# Recognition of a fibronectin type III-like domain by a helical minibinder

The most distinctive feature of this site is a phenylalanine on a strand of the target, an aromatic side chain against which a binder can bury greasy residues of its own. Around it lie further aromatic residues, strand edges with exposed backbone, and loops carrying acidic groups. The target is a fibronectin type III-like domain-containing protein from Actinomycetes, and the binder is a 63-residue helical minibinder. Every structure and every outcome described here is computed, not measured.

Target sequence: MGYRWYTDPTANVNGYKPLYPFGFGLSYTTFRYSGLHVKNAKDGGLDVRFTVENTGKKDGADSPQVYIGASPDLAVPTYDANGIVTGGFQQSAQKLVQFDHIQLAAGQSKTETLHVDRQQVSAWDTIGQKWVIGSGDRTISLGASSEELVLSVTRKVR

Starting binder sequence: SRLMALYEALTPAERDVFMELARIPFRRAARRPGPPTPASIRELDLQLQAVAEAILEARRRAQ

Structure prediction before any mutation:
Amino acid sequence: MGYRWYTDPTANVNGYKPLYPFGFGLSYTTFRYSGLHVKNAKDGGLDVRFTVENTGKKDGADSPQVYIGASPDLAVPTYDANGIVTGGFQQSAQKLVQFDHIQLAAGQSKTETLHVDRQQVSAWDTIGQKWVIGSGDRTISLGASSEELVLSVTRKVR
Amino acid sequence: SRLMALYEALTPAERDVFMELARIPFRRAARRPGPPTPASIRELDLQLQAVAEAILEARRRAQ
């Protein structure tokens, strides 16, 4: 979504004019997020739905970001003195798995559905050299560039 | 580093997107009490790698 906007083939490089410039932390309006809902997708990934509303009096844009937490059943990584991984699964406590850039007029709302593919919910097994999906509950979180908004749900992956 | 390789693979426009998305990882890191530890540095590095990877994945899907 945000990448497609930025790479719109009608954009002119020297007169390049994205519909909305990427701006972070500097919003002249306010946004509210609600309705975070996650379901398993047919490909083994996740479909993440939410509603965003421009609650202010000015048009503006925001960049929602979807994060997944670590699978709690997978061992944390271990490291030697040189910082080289010696075991476990490489997982971030908060991994970005999807994002978008949304322009809304004052008072406008939009419901978004973002698809997270199966590999993006996987952890890397450095010893086995493969992607693995754990069996534990995962926290799916929604953040935004206008504010660090925390909406979370718990979902089993697989 | 792997982060630097991923970042160097981004176009200038994609690097702007990277900096916007990286605000959340950076703000989380700035809220940590005390000085950075090796573990906290590795966590930020992984979060930033995920940002770059998400951008490259969005590029792949748009093709």

The phenylalanine is the target's Phe99. In the starting design, helices 2 and 3 of the binder share it: Val17 and Leu21 reach it from helix 2, Ala54 and Ile55 from helix 3. Polar contacts surround this core. The binder's Glu43 hydrogen-bonds to the target's Ser92, and its Arg61 forms a salt bridge with the target's Asp117. One feature looks unfavorable: the binder's Glu57 lies close to Asp117, negative beside negative. Each candidate below is compared with the baseline, the best design so far.

## 1. Isoleucine 24 to glycine, with alanine 58 to lysine

This candidate combines a substitution on helix 2 with one on helix 3. The pair is predicted to bind more tightly than the starting design, and becomes the baseline. Ile24 lies against the target's Tyr67, Gly143 and Ala144; Gly24 makes only marginal contact with Ser146 and Glu147. Ala58 touches the target's Tyr3, whereas Lys58 packs against Phe99 and hydrogen-bonds to its backbone. The binder also shifts, and its Arg31 exchanges a salt bridge with the target's Glu148 for one with Glu147. A plausible inference is that the longer, polar-tipped lysine helps by adding contacts at Phe99, but the two substitutions are not separated.

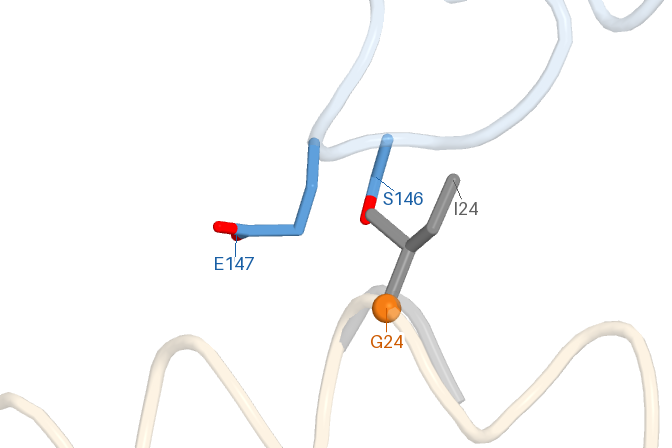
Close-up of isoleucine 24 to glycine, with the old binder laid onto the new pose: old side chain gray, new one orange, and the target's Ser146 and Glu147 blue. Here and below, any dashes link polar atoms that lie close in one sampled model; the text counts only contacts that most of the models share.

## 2. Alanine 13 to glutamate

The substitution lies on helix 2. It is predicted to be tolerated, with no real change in affinity, so the baseline stays. Neither Ala13 nor Glu13 keeps a steady contact with the target, although the binder's pose moves somewhat. The likely reason is simple: a side chain that meets nothing has little to gain or lose from a new charge.

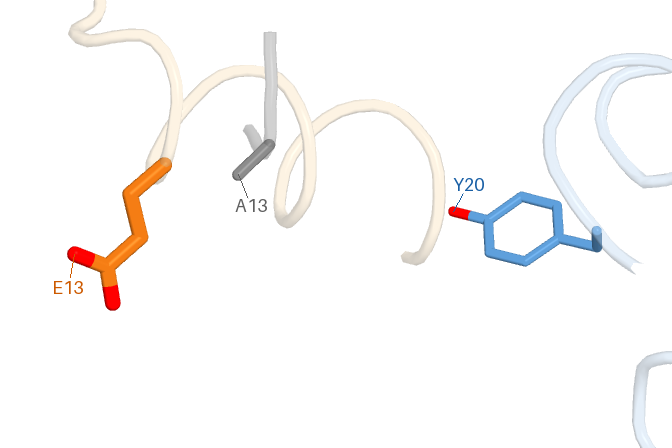
Close-up of alanine 13 to glutamate, with the target's Tyr20.

## 3. Alanine 50 to serine

Position 50 is on helix 3, beside the target strand that carries Lys95 and Leu96. Predicted affinity rises, and serine 50 is carried forward. Ala50 already packs against Lys95. Ser50 keeps that contact and adds a hydrogen bond to the backbone of Leu96. The small hydroxyl probably suits this spot because it supplies polarity with very little extra bulk. The pose also shifts, giving the binder's Arg42 a hydrogen bond to the target's Tyr79 and its Leu46 a contact with Ser92, so the serine may not act only through its own contacts.

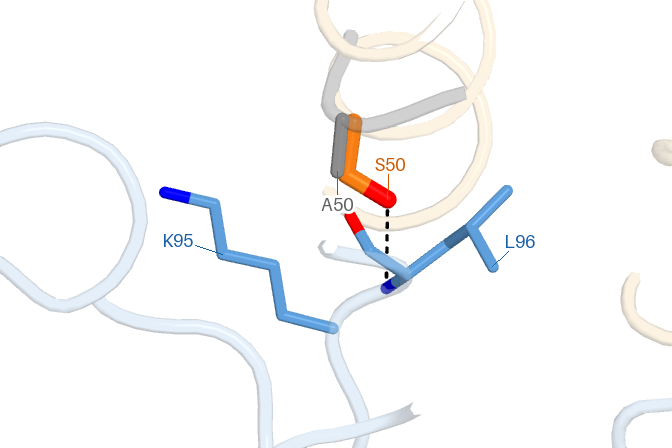
Close-up of alanine 50 to serine, with the target's Lys95 and Leu96.

## 4. Alanine 13 to isoleucine

Here position 13 on helix 2 receives a bulky hydrophobic side chain. The model computes it to be neutral, and the baseline is unchanged. Ala13 has no lasting contact with the target; Ile13 only grazes Asp8 and Leu19, while the binder's pose shifts. The added greasy surface apparently finds too little to bury itself against, which would explain the absence of a gain.

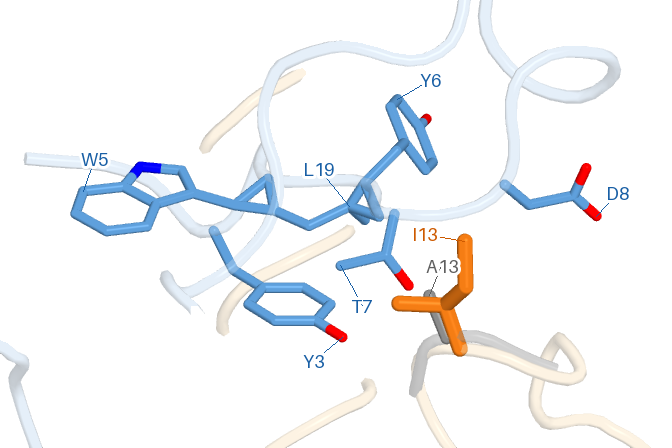
Close-up of alanine 13 to isoleucine, with the old binder laid onto the new pose and the target's Tyr3, Trp5, Tyr6, Thr7, Asp8 and Leu19.

## 5. Valine 17 to glutamate

Valine 17 sits on helix 2, facing the aromatic part of the site. Its replacement by glutamate is predicted to be severely damaging, and the baseline stays. In the baseline, Val17 packs against the target's Phe24 and Phe99. With Glu17 the model no longer settles on a trustworthy placement of the binder, so there are no new contacts to interpret. The inference rests on polarity: a negatively charged side chain is a poor replacement for a hydrophobic one between phenylalanines.

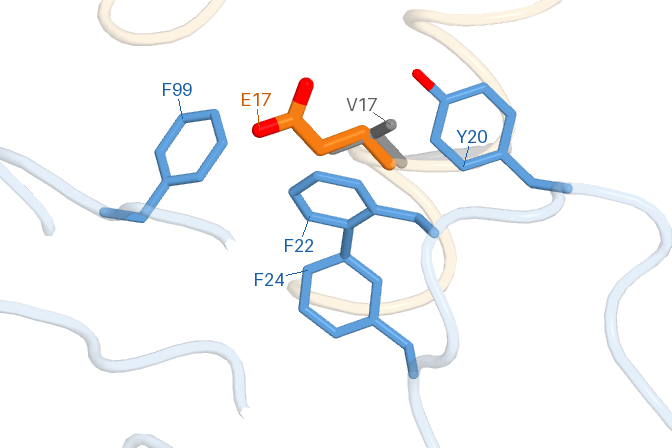
Close-up of valine 17 to glutamate, with the variant laid onto the earlier design's pose and the target's Tyr20, Phe22, Phe24 and Phe99.

## 6. Phenylalanine 26 to tyrosine

This substitution adds a hydroxyl to an aromatic residue on helix 2. It is predicted to be tolerated, leaving affinity about where it was and the baseline as before. Phe26 packs against the target's Thr7; in the shifted pose, Tyr26 has no steady partner. Since losing the contact costs nothing noticeable, it was probably contributing little.

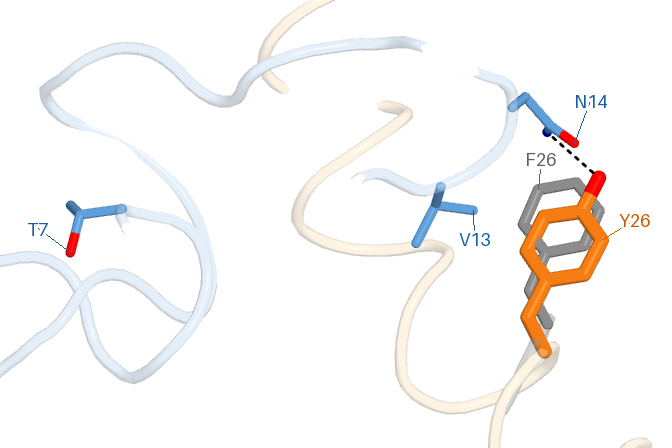
Close-up of phenylalanine 26 to tyrosine, with the target's Thr7, Val13 and Asn14.

## 7. Glutamate 57 to arginine

Position 57 is on helix 3, near the target's Asp117, and the substitution reverses its charge. The candidate is more likely to bind, by the model, and becomes the baseline. Glu57 places a negative charge near a negative aspartate. Arg57 instead forms a salt bridge with Asp117 and packs against Gln120. Replacing repulsion with attraction is the probable reason for the gain. In the shifted pose, the neighboring Arg61 of the binder also hydrogen-bonds to the backbone of the target's His115.

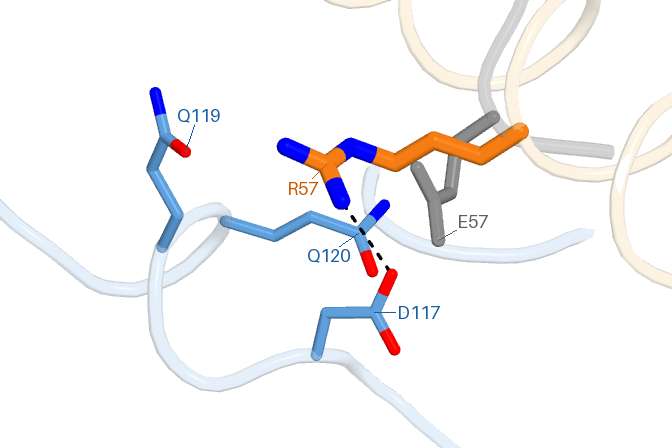
Close-up of glutamate 57 to arginine, with the target's Asp117, Gln119 and Gln120.

## 8. Aspartate 16 to glutamate, with phenylalanine 26 to leucine

Both substitutions are on helix 2. Together they are computed to be neutral, and the baseline is retained. The binder's Asp16 has no steady contact, while Glu16, longer but equally charged, hydrogen-bonds to the target's Tyr16. Phe26 only brushes Thr7, and Leu26 loses even that. The new hydrogen bond brings no visible benefit; the contacts do not show whether it is simply weak or offset by the change at position 26.

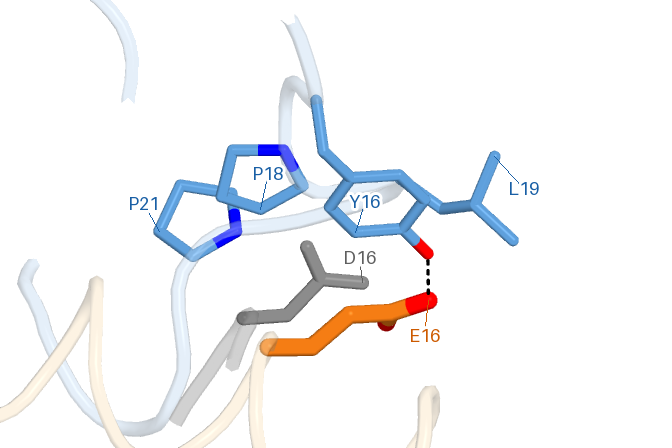
Close-up of aspartate 16 to glutamate, with the target's Tyr16, Pro18, Leu19 and Pro21.

## 9. Alanine 54 to valine

Alanine 54 is on helix 3, within the hydrophobic core of the interface. Enlarging it to valine leaves predicted affinity essentially level, and alanine remains in the baseline. Ala54 packs against the target's Leu96 and Phe99. Val54 keeps both and also touches Val97 and Gln98, with a shift in pose. More contact would ordinarily suggest tighter binding, and the contacts alone do not explain why none is predicted.

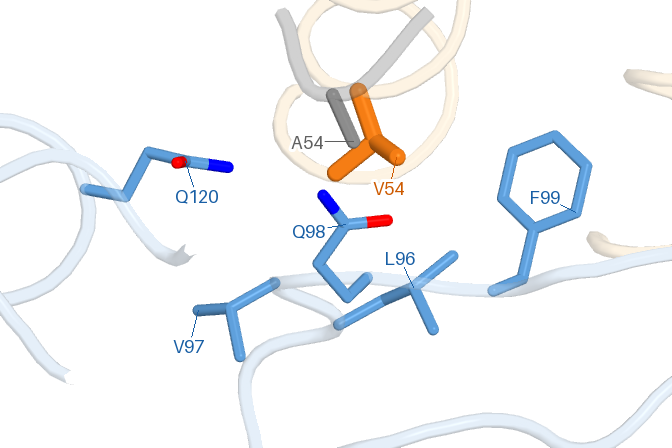
Close-up of alanine 54 to valine, with the target's Leu96, Val97, Gln98, Phe99 and Gln120.

## 10. Arginine 31 to alanine, with isoleucine 55 to proline

The first substitution is on helix 2 and the second on helix 3. The pair is predicted to bind far more weakly, and the baseline stands. Arg31 forms a salt bridge with the target's Glu147, and Ile55 packs against Phe99; the altered binder has no reliably predicted position from which to read replacements. Proline tends to disrupt helices, so Pro55 may disturb more than its own contact. Loss of the arginine's charge could also contribute, and the shares cannot be divided.

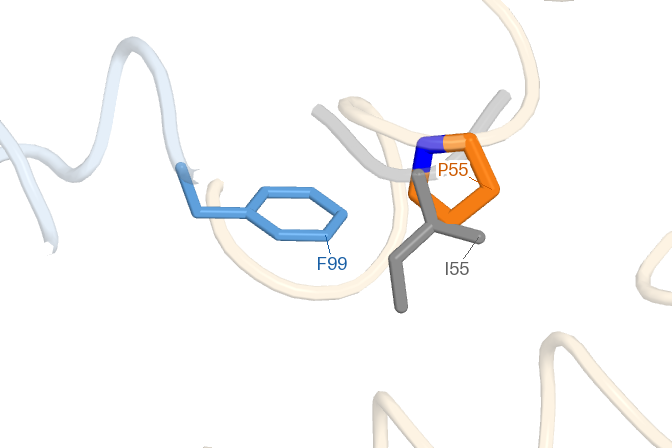
Close-up of isoleucine 55 to proline, with the variant laid onto the earlier design's pose and the target's Phe99.

## 11. Proline 25 to glutamate, with arginine 61 to isoleucine

This candidate changes helix 2 at position 25 and helix 3 at position 61. Predicted affinity falls sharply, so neither substitution is carried forward. Pro25 makes only light contact with the target's Ser146, while Glu25 hydrogen-bonds to that serine through its own backbone. Arg61 has much more to lose: a salt bridge with Asp117 and hydrogen bonds to Gln120 and the backbone of His115. Ile61 has no steady contact. Uncharged isoleucine cannot replace the salt bridge, a likely part of the loss, even though the binder's Arg60 now pairs with Asp117. The effect of Glu25 remains unresolved.

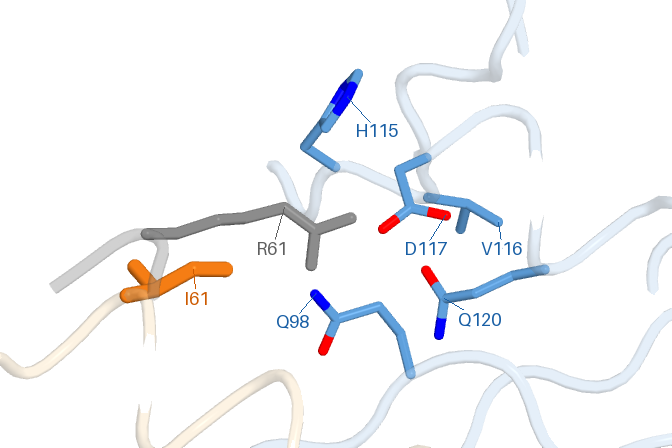
Close-up of arginine 61 to isoleucine, with the target's Gln98, His115, Val116, Asp117 and Gln120.

## 12. Alanine 13 to glutamate, on the current baseline

The substitution from the second candidate is now made in a binder that carries Ser50 and Arg57. Once more it is predicted to be tolerated, with no meaningful change, and alanine stays. Ala13 still lacks a steady partner. Glu13 skims the target's Lys17, Pro18 and Leu19 as the pose shifts. Opposite charges on Glu13 and Lys17 might be expected to help, but so slight a contact probably adds little.

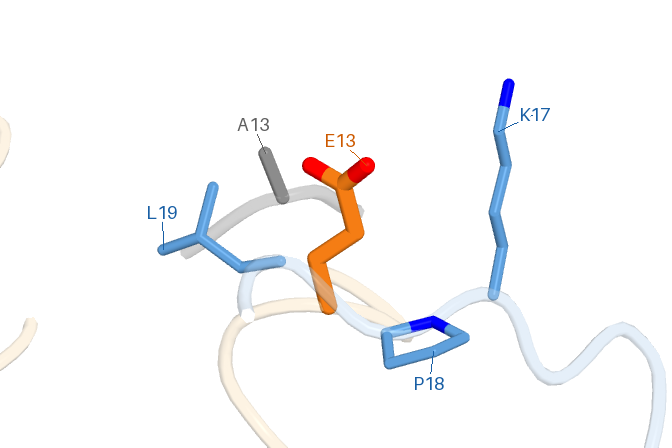
Close-up of alanine 13 to glutamate, with the target's Lys17, Pro18 and Leu19.

## 13. Glutamate 43 to alanine, with leucine 46 to glutamine

Both positions are on helix 3, beside the target loop that contains Ser92 and Ala93. The double substitution is computed to be strongly unfavorable, and the baseline remains. Glu43 hydrogen-bonds to Ser92 and to the backbone of Ala93, and Leu46 packs against Ser92. With both residues changed, the binder's placement becomes too uncertain to assign contacts. Alanine cannot make the hydrogen bonds of the glutamate side chain, which may account for some of the damage, but the contribution of Gln46 is not isolated.

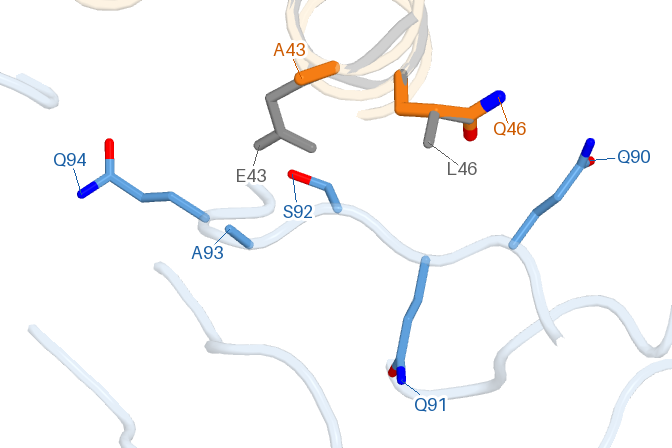
Close-up of glutamate 43 to alanine and leucine 46 to glutamine, with the variant laid onto the earlier design's pose and the target's Gln90, Gln91, Ser92, Ala93 and Gln94.

## 14. Valine 17 to isoleucine, with arginine 42 to histidine

One substitution enlarges a hydrophobic residue on helix 2; the other replaces a long cationic side chain on helix 3 with a compact aromatic one. The pair is predicted to bind more tightly and becomes the baseline. Ile17 keeps the contacts of Val17 with the target's Phe22 and Phe99. His42 keeps the hydrogen bond and packing that Arg42 makes with Tyr79, and adds a hydrogen bond to Gln90 and packing against Val85 and Gln90. The binder's Pro38 and Ala39 also come to rest against Tyr79, and Pro38 meets Gly83. The shape and polarity of histidine seem to suit this pocket, although this pair alone does not separate it from Ile17.

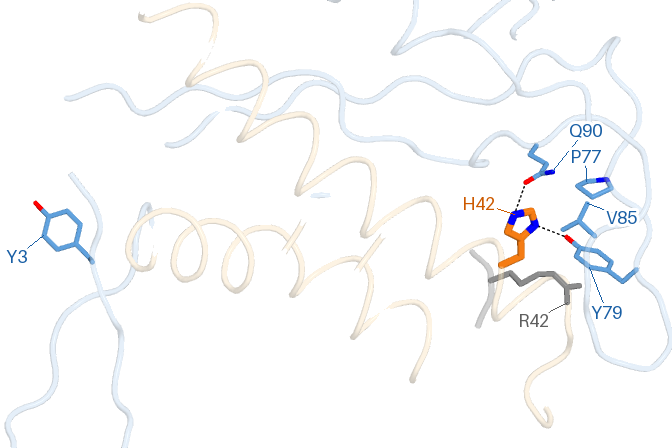
Close-up of arginine 42 to histidine, with the target's Tyr3, Pro77, Tyr79, Val85 and Gln90.

## 15. Histidine 42 to arginine

This substitution restores arginine at position 42 while leaving Ile17 in place. The candidate is less likely to bind, by the model, and histidine stays in the baseline. Arg42 retains its hydrogen bond and packing with the target's Tyr79 but loses Val85 and Gln90. Pro38 and Ala39 of the binder also leave the target as the pose shifts. With Ile17 constant, the comparison isolates position 42: histidine is favored over arginine, probably because its compact ring fits among these neighbors.

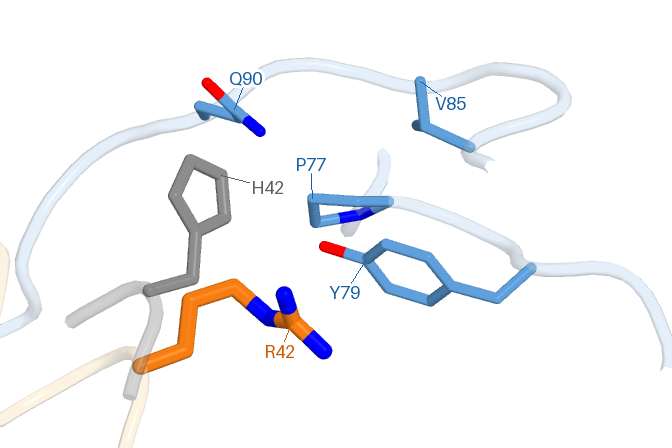
Close-up of histidine 42 to arginine, with the target's Pro77, Tyr79, Val85 and Gln90.

## 16. Isoleucine 17 to threonine, with proline 25 to aspartate

Both substitutions fall on helix 2. Together they are predicted to be severely damaging, and the baseline is kept. Ile17 packs against the target's Phe22 and Phe99, whereas Thr17 has no steady contact. Pro25 lightly touches Ser146, and Asp25 does not. As the pose shifts, the binder's Glu20, Arg27 and Arg28 lose contacts with the target's Phe24, Glu147 and Gln94 respectively. Threonine is smaller and more polar than isoleucine, a plausible source of weakness beside phenylalanines, but Asp25 may share the blame.

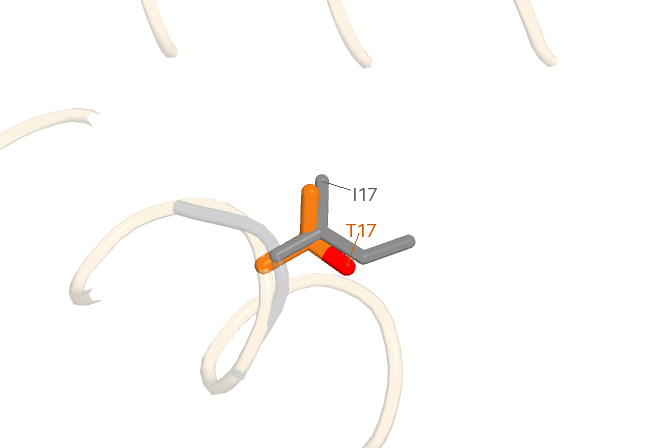
Close-up of isoleucine 17 to threonine, with the old binder laid onto the new pose and no target residue close enough to be drawn.

## 17. Arginine 23 to lysine

Position 23 is on helix 2, at the margin of the contact area. Exchanging one positive side chain for another is predicted to make no appreciable difference, and arginine is retained. Arg23 lightly touches the target's Phe24; Lys23 lightly touches Trp5. Nearby, the binder's Ile17 trades Phe22 for Tyr20 and Phe24. The charge is conserved and the direct contacts are slight in both cases, which fits the flat result.

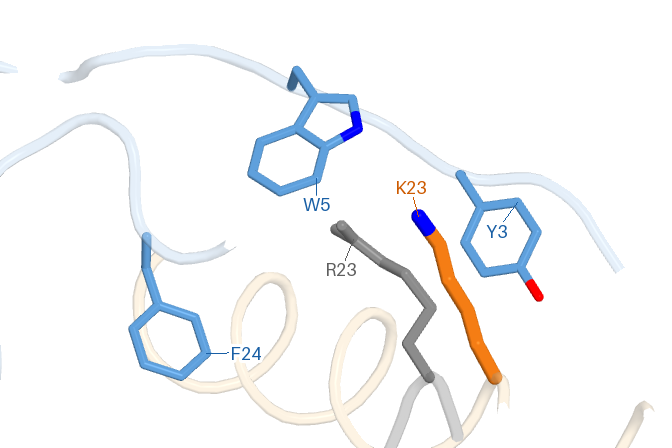
Close-up of arginine 23 to lysine, with the target's Tyr3, Trp5 and Phe24.

## 18. Alanine 39 to serine

Alanine 39 is on helix 3, against the target's Tyr79. Serine here is computed to be neutral, and the baseline is unchanged. Both Ala39 and Ser39 pack against Tyr79, and the added hydroxyl gains no hydrogen bond to the target. Two small side chains making the same contact would reasonably be expected to perform alike.

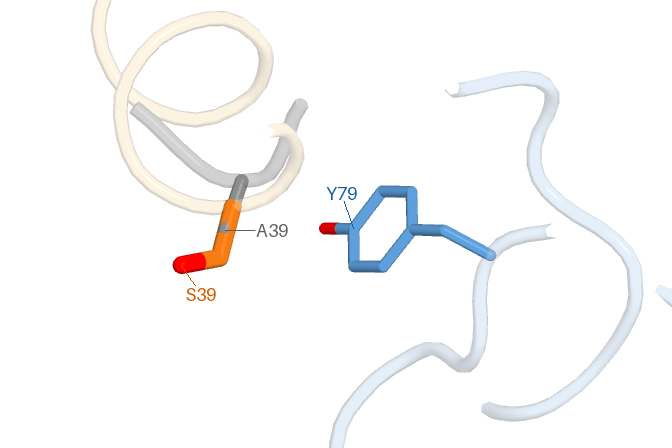
Close-up of alanine 39 to serine, with the target's Tyr79.

## The best design and what the target wants

The best design is the baseline established by candidate 14. It carries Ile17, Gly24, His42, Ser50, Arg57 and Lys58, and is predicted to bind far more tightly than the starting design.

Final binder sequence: SRLMALYEALTPAERDIFMELARGPFRRAARRPGPPTPASIHELDLQLQSVAEAILRKRRRAQ

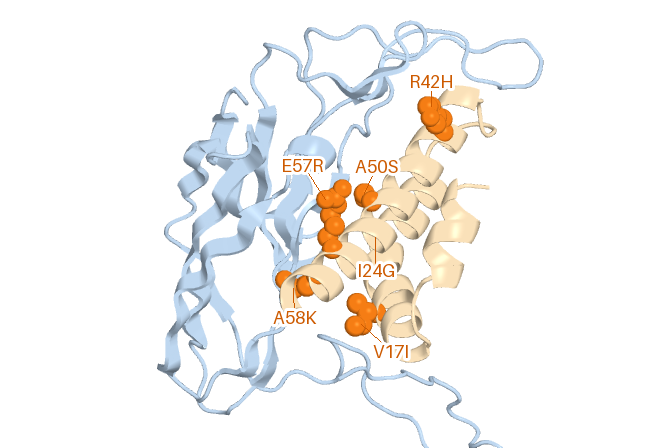
The whole final complex, with the target pale blue, the binder pale orange, and the side chains that differ from the start shown as orange spheres.

The predictions favor a hydrophobic core around the target's Phe99, built from binder positions 17, 21, 54 and 55. Position 17 needs an aliphatic side chain: glutamate alone is severely damaging, and threonine fails in company with aspartate 25. Valine and isoleucine both serve, though any advantage of isoleucine is not isolated. Alanine suffices at 54, where valine adds contacts but no predicted affinity. Proline at 55 is best avoided, with the caution that it was tried only alongside the loss of Arg31.

Around that core, polar groups should match their partners. Position 57 favors arginine over glutamate beside Asp117. Arg61 appears valuable near the same aspartate, and Glu43 and Leu46 near Ser92, but the evidence for all three comes from double substitutions. Serine at 50 suits the exposed backbone of Leu96, and histidine at 42 suits the pocket formed by Tyr79, Val85 and Gln90. Lysine at 58 reaches Phe99 and its backbone, although its benefit is not separated from that of glycine 24.

Other positions are more forgiving. Position 13 accepts alanine, glutamate or isoleucine, 23 accepts arginine or lysine, 39 accepts alanine or serine, and 26 accepts tyrosine as well as phenylalanine. Changes there are predicted to matter little. For this target, the predictions favor keeping charge out of the phenylalanine cluster, placing positive groups beside Asp117, and judging a new contact by its predicted effect rather than by its mere presence.